A leucine on an exposed strand sits at the center of this site on the DUF6265 domain-containing protein, with lysine and arginine side chains nearby.

The target sequence: MKINRLNLLVLILIGFCTNVNAQKDPSKAFAFILGSWEMQTAKGKIVEQWVQNPDKTLSGKSYRINAKGGSLLTETLKIKKIGKDTFYCSTVTGQNEGRETCFKLIATKDETYVFEDKTHDFPQRIVYQNQGKNDLLAWIEGELNGKSRKSEFRYKRQ

The starting design, an 87-residue minibinder: QLSDDYSEDDLEEIADWTVDLYFEDEEERERFYAAFGLKEIDPDSVKLKPSQGPEVMLSSGRIVYIVKRGDRLYLLDENGRVYEILQ

Computed backbone of the complex, before any changes:
């Protein structure tokens, strides 16, 4: 008895292929964020700086810059593999005894990279979008007190 | 007693960052500015580490760490000097 099973196999294969990019080397997949990025604010600017480490992880730093040129280091960041998965990890300077909060890369499409931790209060998602050589869009999003929230950071390369 | 190790501009910036970091209420901020100063203390009396507070680069290029421990505020500089931030 020959029963055609092609439709079932096609559905399974389509679902399985959606995560292939999550296993790429972070230093190559995220090379677009390397360097220094700034966004103007009412009180000065925000700067985000990224470098590649010898172990092929990426390290970032986020700063608030005031009008006098003084700076406050607000976060240290990493993009790294843990097992088969890629994570965006944040450490708030001087808090949580240096413990990282990590968000798992769950989607890549159209130069957009989505990191998620559903258990985090806010944000549950951190997103970076490559917008070409000199433009980087980032945002944080999720639910706070049952309401959707989104904050965007539109960076220019320094 | 104010420290001579920091310029008046540096002290203003330290006060401004401290207020931004640790004070939300406007009346508390006003009281802090009125009492603000730096008093150098023995580093061994409190044993602070840079990792215990936010890192600040002043516009002069100097790096300091503004640390809250309980109700007290401290400044640690790159040279290992420690100050109590008077409030």
């Amino acid at each position: 008895m020959k029963i055609n099973r092609l439709n079932l196999l096609v559905l399974i294969l389509i679902g399985f292929c959606t995560n292939v990019n999550a296993q790429k080397d972070p230093s190559k997949a995220f090379a677009f964020i390397l360097g220094s990025w700034e966004m103007q604010t009412a009180k000065g600017k925000i700067v985000e700086q990224w470098v590649q480490n010898p172990d092929k992880t990426l390290s970032g730093k986020s700063y608030r810059i005031n009008a006098k040129g003084g700076s406050l280091l607000t976060e240290t960041l990493k993009i790294k593999k843990i097992g088969k998965d890629t994570f965006y990890c944040s450490t708030v300077t001087g808090q949580n005894e240096g413990r990282e909060t990590c968000f798992k890369l769950i989607a890549t499409k159209d130069e957009t990279y989505v990191f998620e931790d559903k258990t985090h209060d806010f944000p549950q998602r951190i997103v970076y979008q490559n917008q070409g050589k000199n433009d980087l869009l980032a945002w944080i999003e999720g639910e706070l007190n049952g309401k959707s929230r989104k904050s965007e950071f539109r960076y220019k390369r320094q | 007693q104010l420290s001579d190790d920091y310029s008046e501009d540096d002290l203003e910036e330290i006060a401004d960052w401290t207020v931004d970091l640790y004070f939300e209420d406007e009346e508390e901020r006003e009281r802090f500015y009125a009492a603000f100063g730096l008093k150098e203390i023995d580093p061994d009396s409190v044993k602070l580490k840079p990792s215990q507070g936010p890192e600040v680069m002043l516009s002069s290029g100097r790096i300091v760490y503004i640390v809250k421990r309980g109700d007290r505020l401290y400044l640690l500089d790159e040279n290992g000097r420690v100050y109590e931030i008077l409030q």

Structures and binding outcomes alike are computed predictions, not measurements.

On the binder's first helix, Trp17 and Leu21 rest against that leucine, target Leu72, and Trp17 also covers target Arg64, Asn66 and Ser71. Binder Glu12 and Asp20 form salt bridges with target Lys68 and Arg64, respectively. On the binder's second strand, Glu55 and Met57 make backbone hydrogen bonds to target Leu73 and Ser71.

Each candidate is built from and compared with the baseline, the best design so far. Residues below are the binder's unless marked as the target's.

Candidate 1 mutates valine 56 to leucine, methionine 57 to glutamine and serine 59 to tyrosine, and predicted affinity falls sharply. In the baseline, Val56 grazes target Ser71 and Leu72, Met57 pairs with the target backbone, and loop residue Ser59 lies against target Lys68. The variant has no reliable placement, so crowding by the larger leucine and tyrosine is only a possible cause.

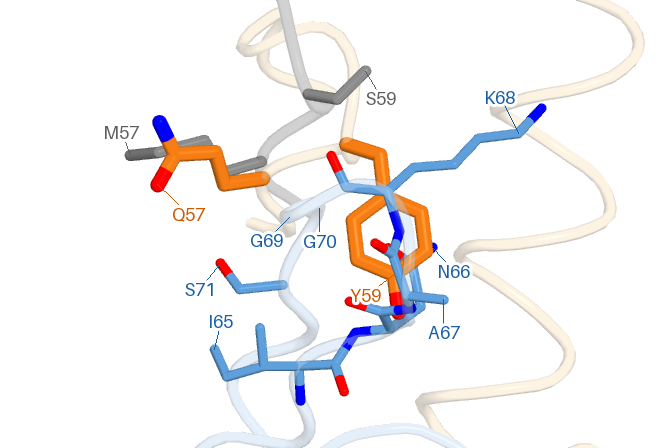
Serine 59 to tyrosine and methionine 57 to glutamine beside target Ile65 through Ser71, with old side chains gray, new ones orange and target residues blue. Dashes in these pictures mark polar contacts in a single prediction; the text counts only contacts that most of the models share.

Candidate 2 changes threonine 18 to valine, glutamine 52 to glutamate and proline 54 to valine. It ranks better and becomes the baseline. Val54 settles against target Leu72, which the proline only brushed. Val56 now does the same, and Glu13 gains a hydrogen bond to target Asn66. Position 18 stays off the target and position 52 still skims target Gly94. Valine, hydrophobic and well suited to strands, is a plausible contributor at 54, but no mutation is tested alone.

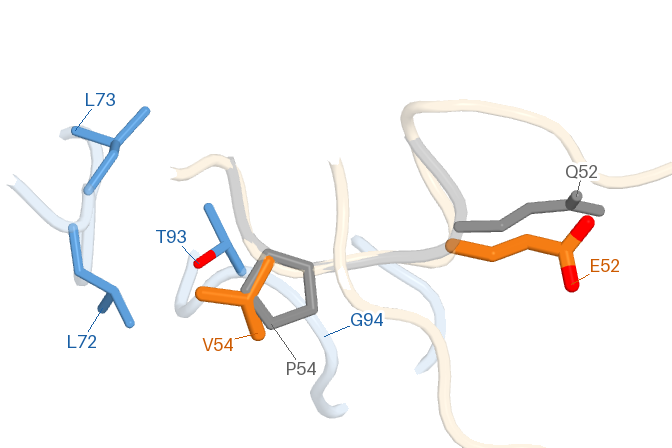
Proline 54 to valine and glutamine 52 to glutamate, with target Leu72, Leu73, Thr93 and Gly94.

With aspartate 9 to glutamate, glutamate 13 to leucine and glutamate 55 to aspartate, candidate 3 is a far poorer predicted binder. Leucine cannot supply Glu13's hydrogen bond to target Asn66, and aspartate offers less side chain to lay against target Leu73. Either could matter, though the modelled complex is too uncertain to tell.

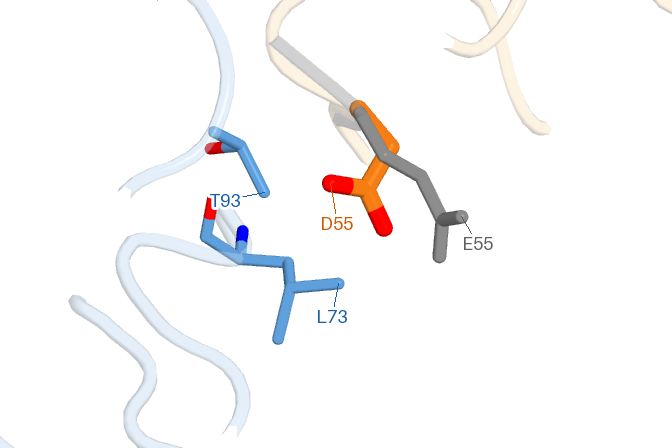
Glutamate 55 to aspartate, near target Leu73 and Thr93.

Candidate 4 carries aspartate 9 to glutamate, glutamate 12 to lysine and leucine 58 to methionine, and it ranks worse. Position 12 loses its salt bridge to target Lys68, and position 9 its faint contact with that lysine. Position 58 still grazes target Gly70. Putting a positive charge where an acid met the lysine is the likeliest cost.

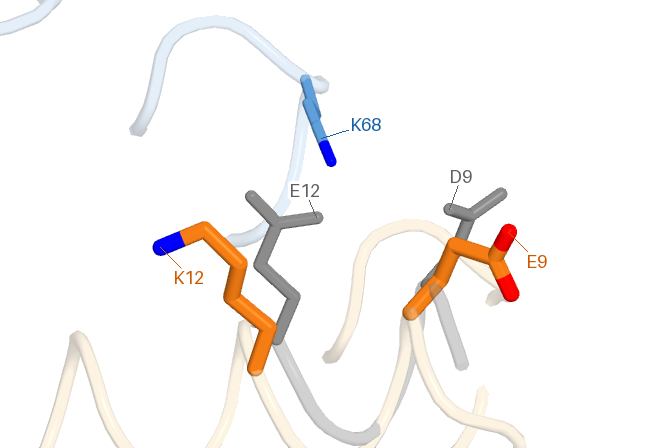
Glutamate 12 to lysine and aspartate 9 to glutamate, with target Lys68.

In candidate 5, aspartate 20 to asparagine joins glutamate 55 to threonine and serine 59 to phenylalanine. Predicted affinity falls steeply. The baseline's Asp20 bridges to both target Lys43 and Arg64, a charge pairing that neutral asparagine cannot keep. The side chains against target Leu73 and Lys68 also change, and no dependable structure separates these effects.

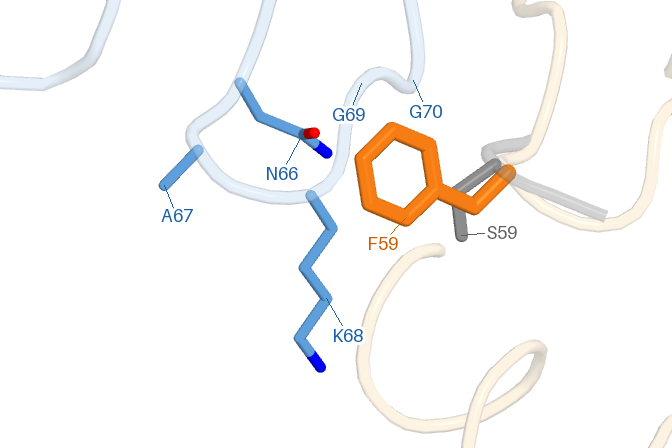
Serine 59 to phenylalanine, alongside target Asn66 through Gly70.

Candidate 6 mutates aspartate 4 to glutamate, glutamate 28 to aspartate and valine 64 to isoleucine. Predicted affinity rises, and all three are carried forward. They sit in a loop, the second helix and the third strand, and none makes lasting target contact before or after. The contacts do not explain the gain.

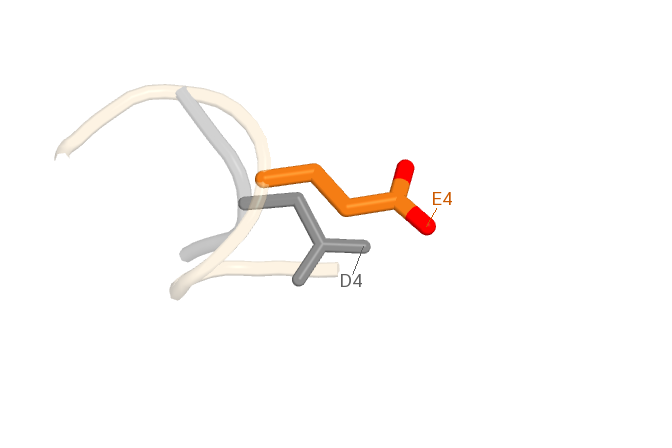
Aspartate 4 to glutamate, with no target residue close enough to draw.

Glutamate 13 to alanine, aspartate 20 to isoleucine and methionine 57 to leucine make candidate 7 a poorer predicted binder. The hydrogen bond to target Asn66 and the salt bridges to target Lys43 and Arg64 disappear, while Leu57 keeps the backbone bond. Asp9 gains a salt bridge to target Lys68, and Arg29 is no longer near the like charge of target Lys43, but these changes apparently do not compensate.

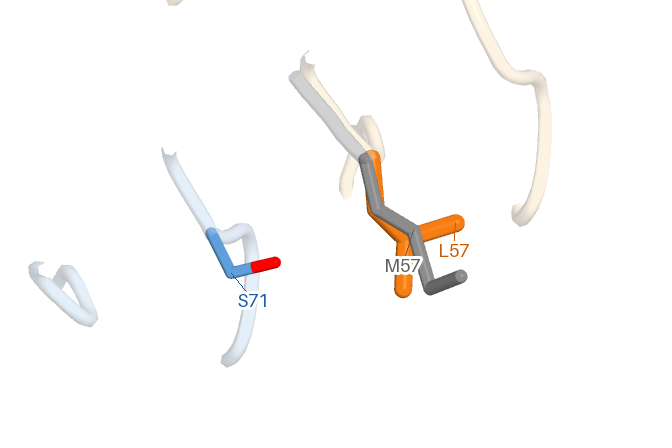
Methionine 57 to leucine, next to target Ser71.

Candidate 8 combines aspartate 20 to glutamate, glycine 53 to histidine and serine 59 to phenylalanine, and ranks far worse. Its placement is uncertain. Glutamate keeps the charge facing target Lys43 and Arg64 but alters its reach, and rings may fit badly where small loop residues approached target Thr93, Gly94 and Lys68.

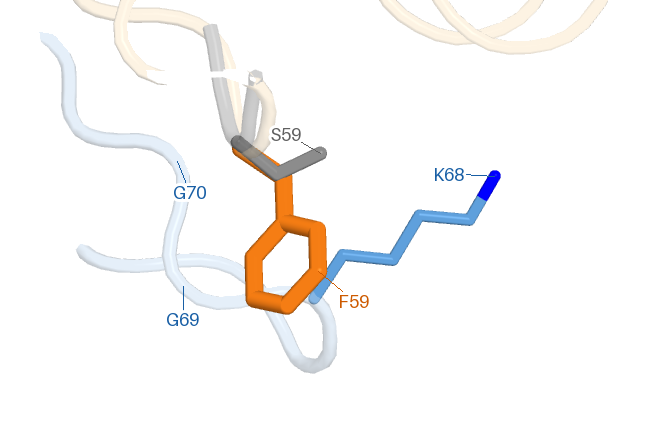
Serine 59 to phenylalanine, with target Lys68, Gly69 and Gly70.

For candidate 9, with glutamate 52 to glutamine, valine 54 to alanine and serine 59 to proline, predicted affinity falls. Ala54 only brushes target Leu72 and Thr93, whereas valine lay firmly on the leucine. Pro59 contacts target Lys68 and Gly70, position 52 stays peripheral, and Arg29 loses its proximity to target Lys43. Reduced hydrophobic cover at 54 would fit both this result and candidate 2.

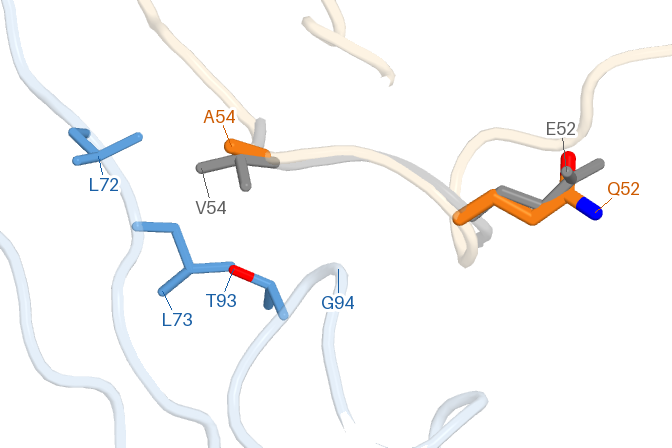
Valine 54 to alanine and glutamate 52 to glutamine, near target Leu72, Leu73, Thr93 and Gly94.

Candidate 10 introduces leucine 21 to isoleucine, valine 54 to tyrosine and glutamate 55 to phenylalanine. It is a much poorer predicted binder. The binder shifts, all three positions lose their hold on target Leu72 or Leu73, and unchanged Val56 also leaves target Leu72. The cluster around that leucine may be unable to absorb so much change in shape.

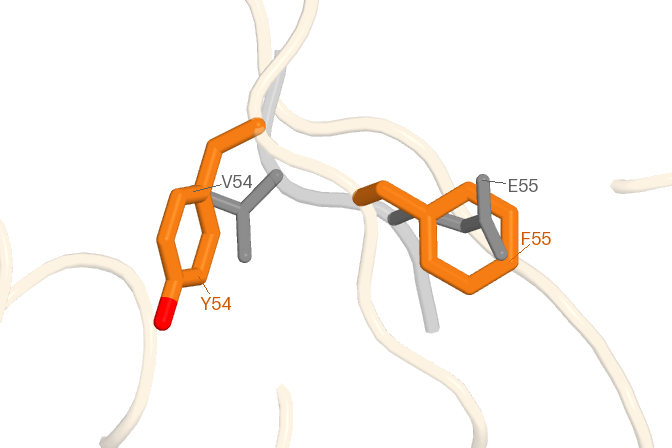
Glutamate 55 to phenylalanine and valine 54 to tyrosine, with no target residue near enough to show.

Glutamate 52 to asparagine, glutamate 55 to tryptophan and valine 56 to isoleucine define candidate 11, whose predicted affinity falls a long way. Glu55 and Val56 previously rested on target Leu73 and Leu72. Extra bulk might disturb the pairing of the strands, but there is no trustworthy complex to confirm it.

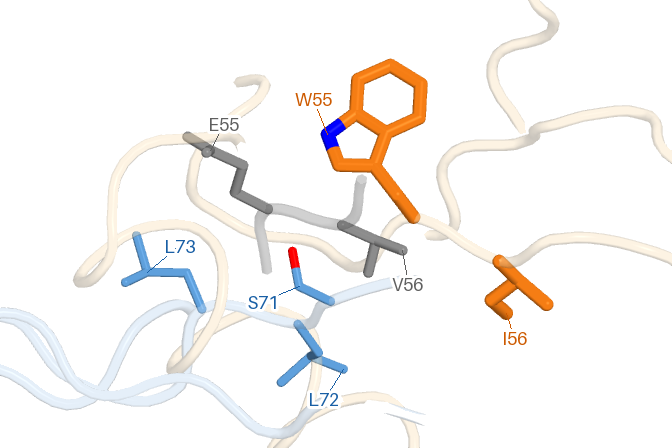
Glutamate 55 to tryptophan and valine 56 to isoleucine, beside target Ser71, Leu72 and Leu73.

Candidate 12 changes aspartate 20 to serine, glycine 53 to leucine and serine 59 to lysine, and ranks much worse. Serine removes the charge paired with target Lys43 and Arg64, leucine restricts a flexible loop position, and lysine brings positive charge toward target Lys68. Each is a plausible cost, though the new contacts cannot be established.

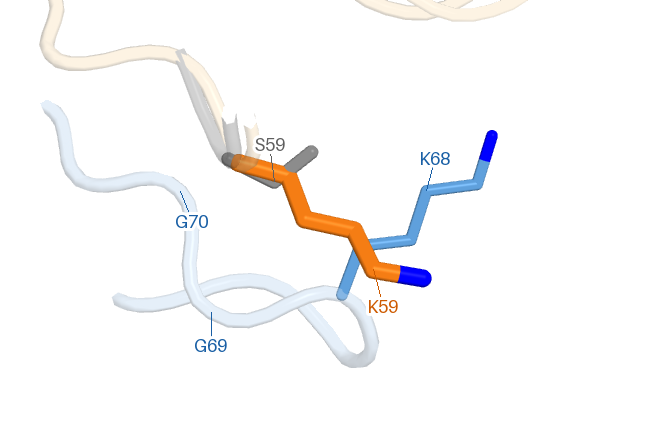
Serine 59 to lysine, near target Lys68, Gly69 and Gly70.

With glutamate 52 to aspartate, glutamate 55 to threonine and methionine 57 to histidine, predicted affinity falls heavily in candidate 13. Yet the backbone bonds to target Leu73 and Ser71 persist, Thr55 still lies on target Leu73, and Asp52 still skims target Gly94. The contacts leave this loss unexplained.

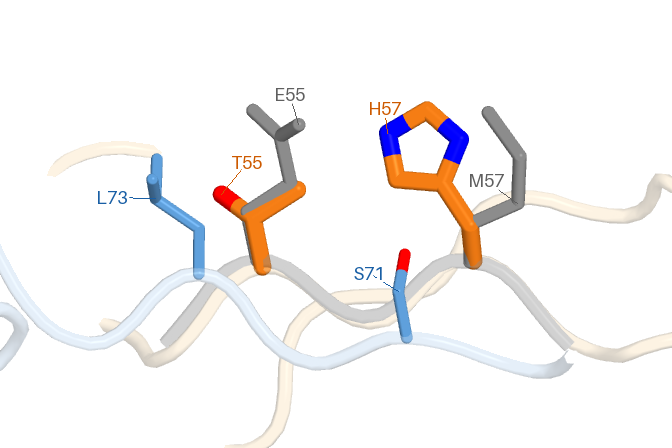
Glutamate 55 to threonine and methionine 57 to histidine, with target Ser71 and Leu73.

Candidate 14, bearing glutamate 13 to tyrosine, valine 56 to asparagine and methionine 57 to serine, is a far poorer predicted binder. It replaces the acid bonded to target Asn66 and makes a hydrophobic neighbor of target Leu72 polar. Asparagine and serine may also loosen the strand, although no convincing bound arrangement emerges to show this.

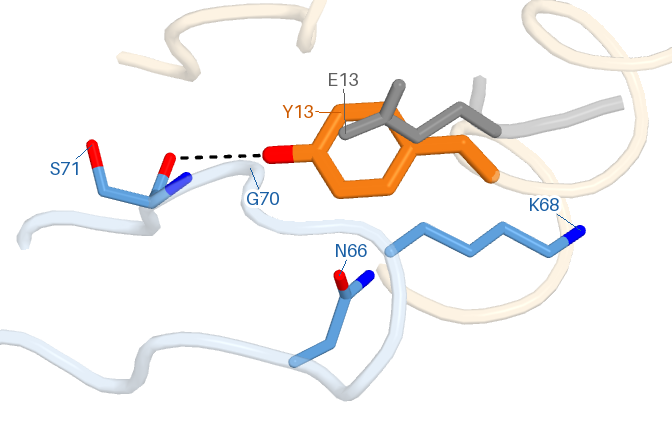
Glutamate 13 to tyrosine, with target Asn66, Lys68, Gly70 and Ser71.

Candidate 15 mutates aspartate 9 to leucine, glutamate 12 to lysine and glutamate 13 to asparagine. It ranks far worse. Three acids facing target Lys68 and Asn66 give way to a patch with net positive charge. The binder's position is unresolved, but lost charge complementarity would agree with candidate 4.

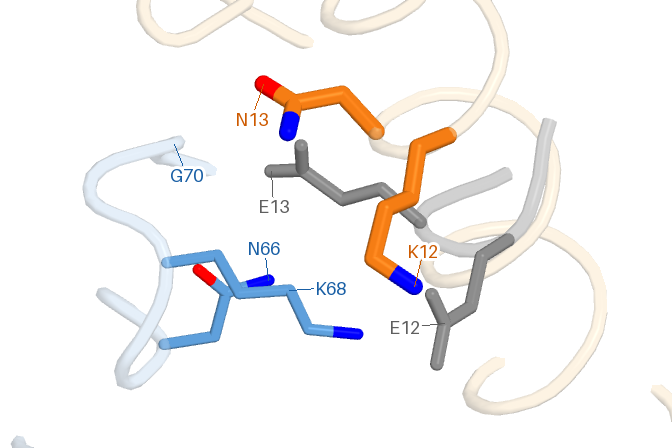
Glutamate 13 to asparagine and glutamate 12 to lysine, near target Asn66, Lys68 and Gly70.

Valine 54 to glutamine, glutamate 55 to tyrosine and methionine 57 to tyrosine go into candidate 16, and predicted affinity falls. Both tyrosines keep the backbone pairing, and Tyr55 rests on target Leu73. Gln54 trades contact with target Leu72 for hydrogen bonds to the backbone and side chain of target Thr93. These may be worth less than the hydrophobic contact, though the tyrosines could share the blame.

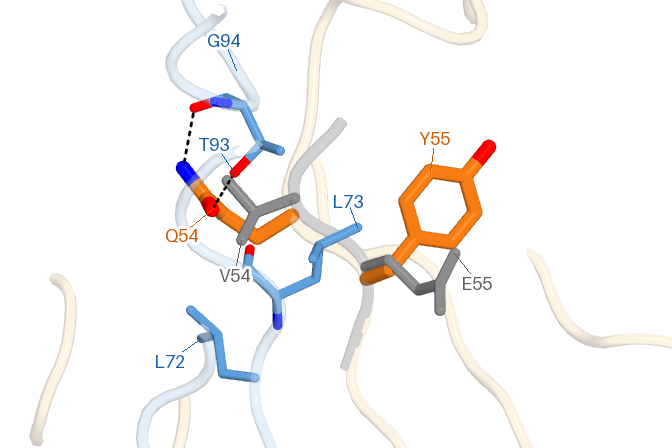
Valine 54 to glutamine and glutamate 55 to tyrosine, with target Leu72, Leu73, Thr93 and Gly94.

Candidate 17 carries tyrosine 6 to phenylalanine, aspartate 42 to serine and isoleucine 63 to threonine. It is a better predicted binder and takes over as the baseline. Positions 6 and 42 lie in loops and 63 in the third strand, with no stable target contact in either design. Any benefit is presumably indirect.

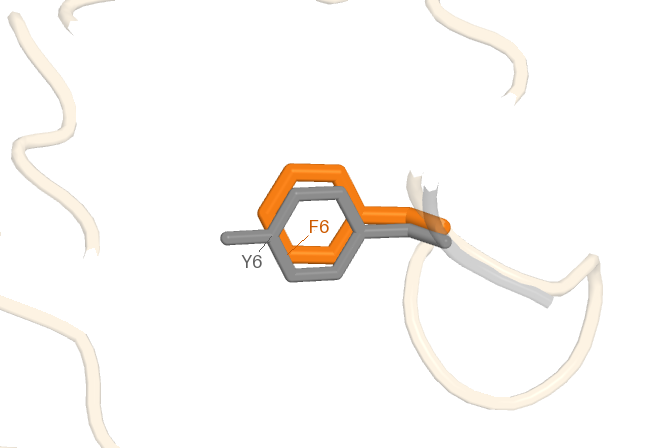
Tyrosine 6 to phenylalanine, with no target residue within drawing range.

Candidate 18 changes glutamate 13 to lysine, valine 54 to threonine and glutamate 55 to aspartate, and ranks much worse. Lysine reverses the charge beside target Asn66, threonine adds a hydroxyl where valine met target Leu72, and aspartate shortens the side chain on target Leu73. Without a credible complex, their separate effects remain unknown.

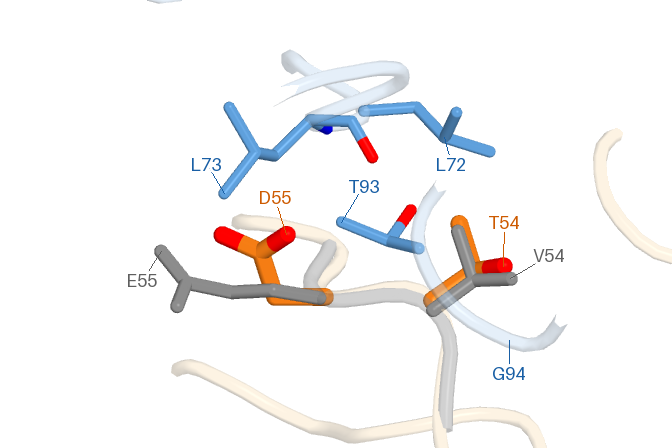
Valine 54 to threonine and glutamate 55 to aspartate, beside target Leu72, Leu73, Thr93 and Gly94.

The best design overall is candidate 17, which also keeps the mutations of candidates 2 and 6. It ranks far better than the start, and its interface is modelled with confidence.

Its sequence: QLSEDFSEDDLEEIADWVVDLYFEDEEDRERFYAAFGLKEISPDSVKLKPSEGVEVMLSSGRTIYIVKRGDRLYLLDENGRVYEILQ

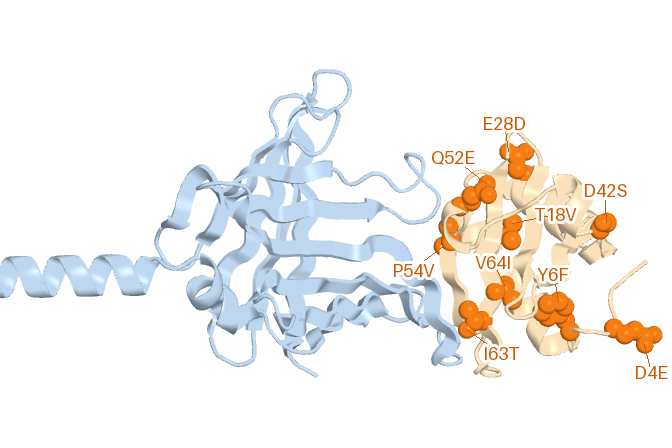
The whole final complex, with the target pale blue, the binder pale orange and side chains that differ from the start as orange spheres.

The predictions favor a binder that surrounds target Leu72 with hydrophobic side chains: Trp17 and Leu21 from the helix, and compact valines at 54 and 56 from the strand. Trp17 is never varied, so its role is inferred from contacts alone. Positions 55 and 57 pair with the backbone of target Leu73 and Ser71, and no candidate replacing their glutamate or methionine ranks better, even when that pairing survives. Around this core, the favored helix is acidic, with Glu12 for target Lys68, Glu13 for target Asn66, and Asp20 for target Lys43 and Arg64.

The predictions argue against removing or reversing those charges, enlarging Gly53 or Ser59, and placing polar or bulkier residues at 54 and 56. Because mutations always come in threes, these are patterns across candidates rather than isolated effects. Positions away from the interface also merit exploring, since two of the three predicted gains involve only residues without lasting target contact.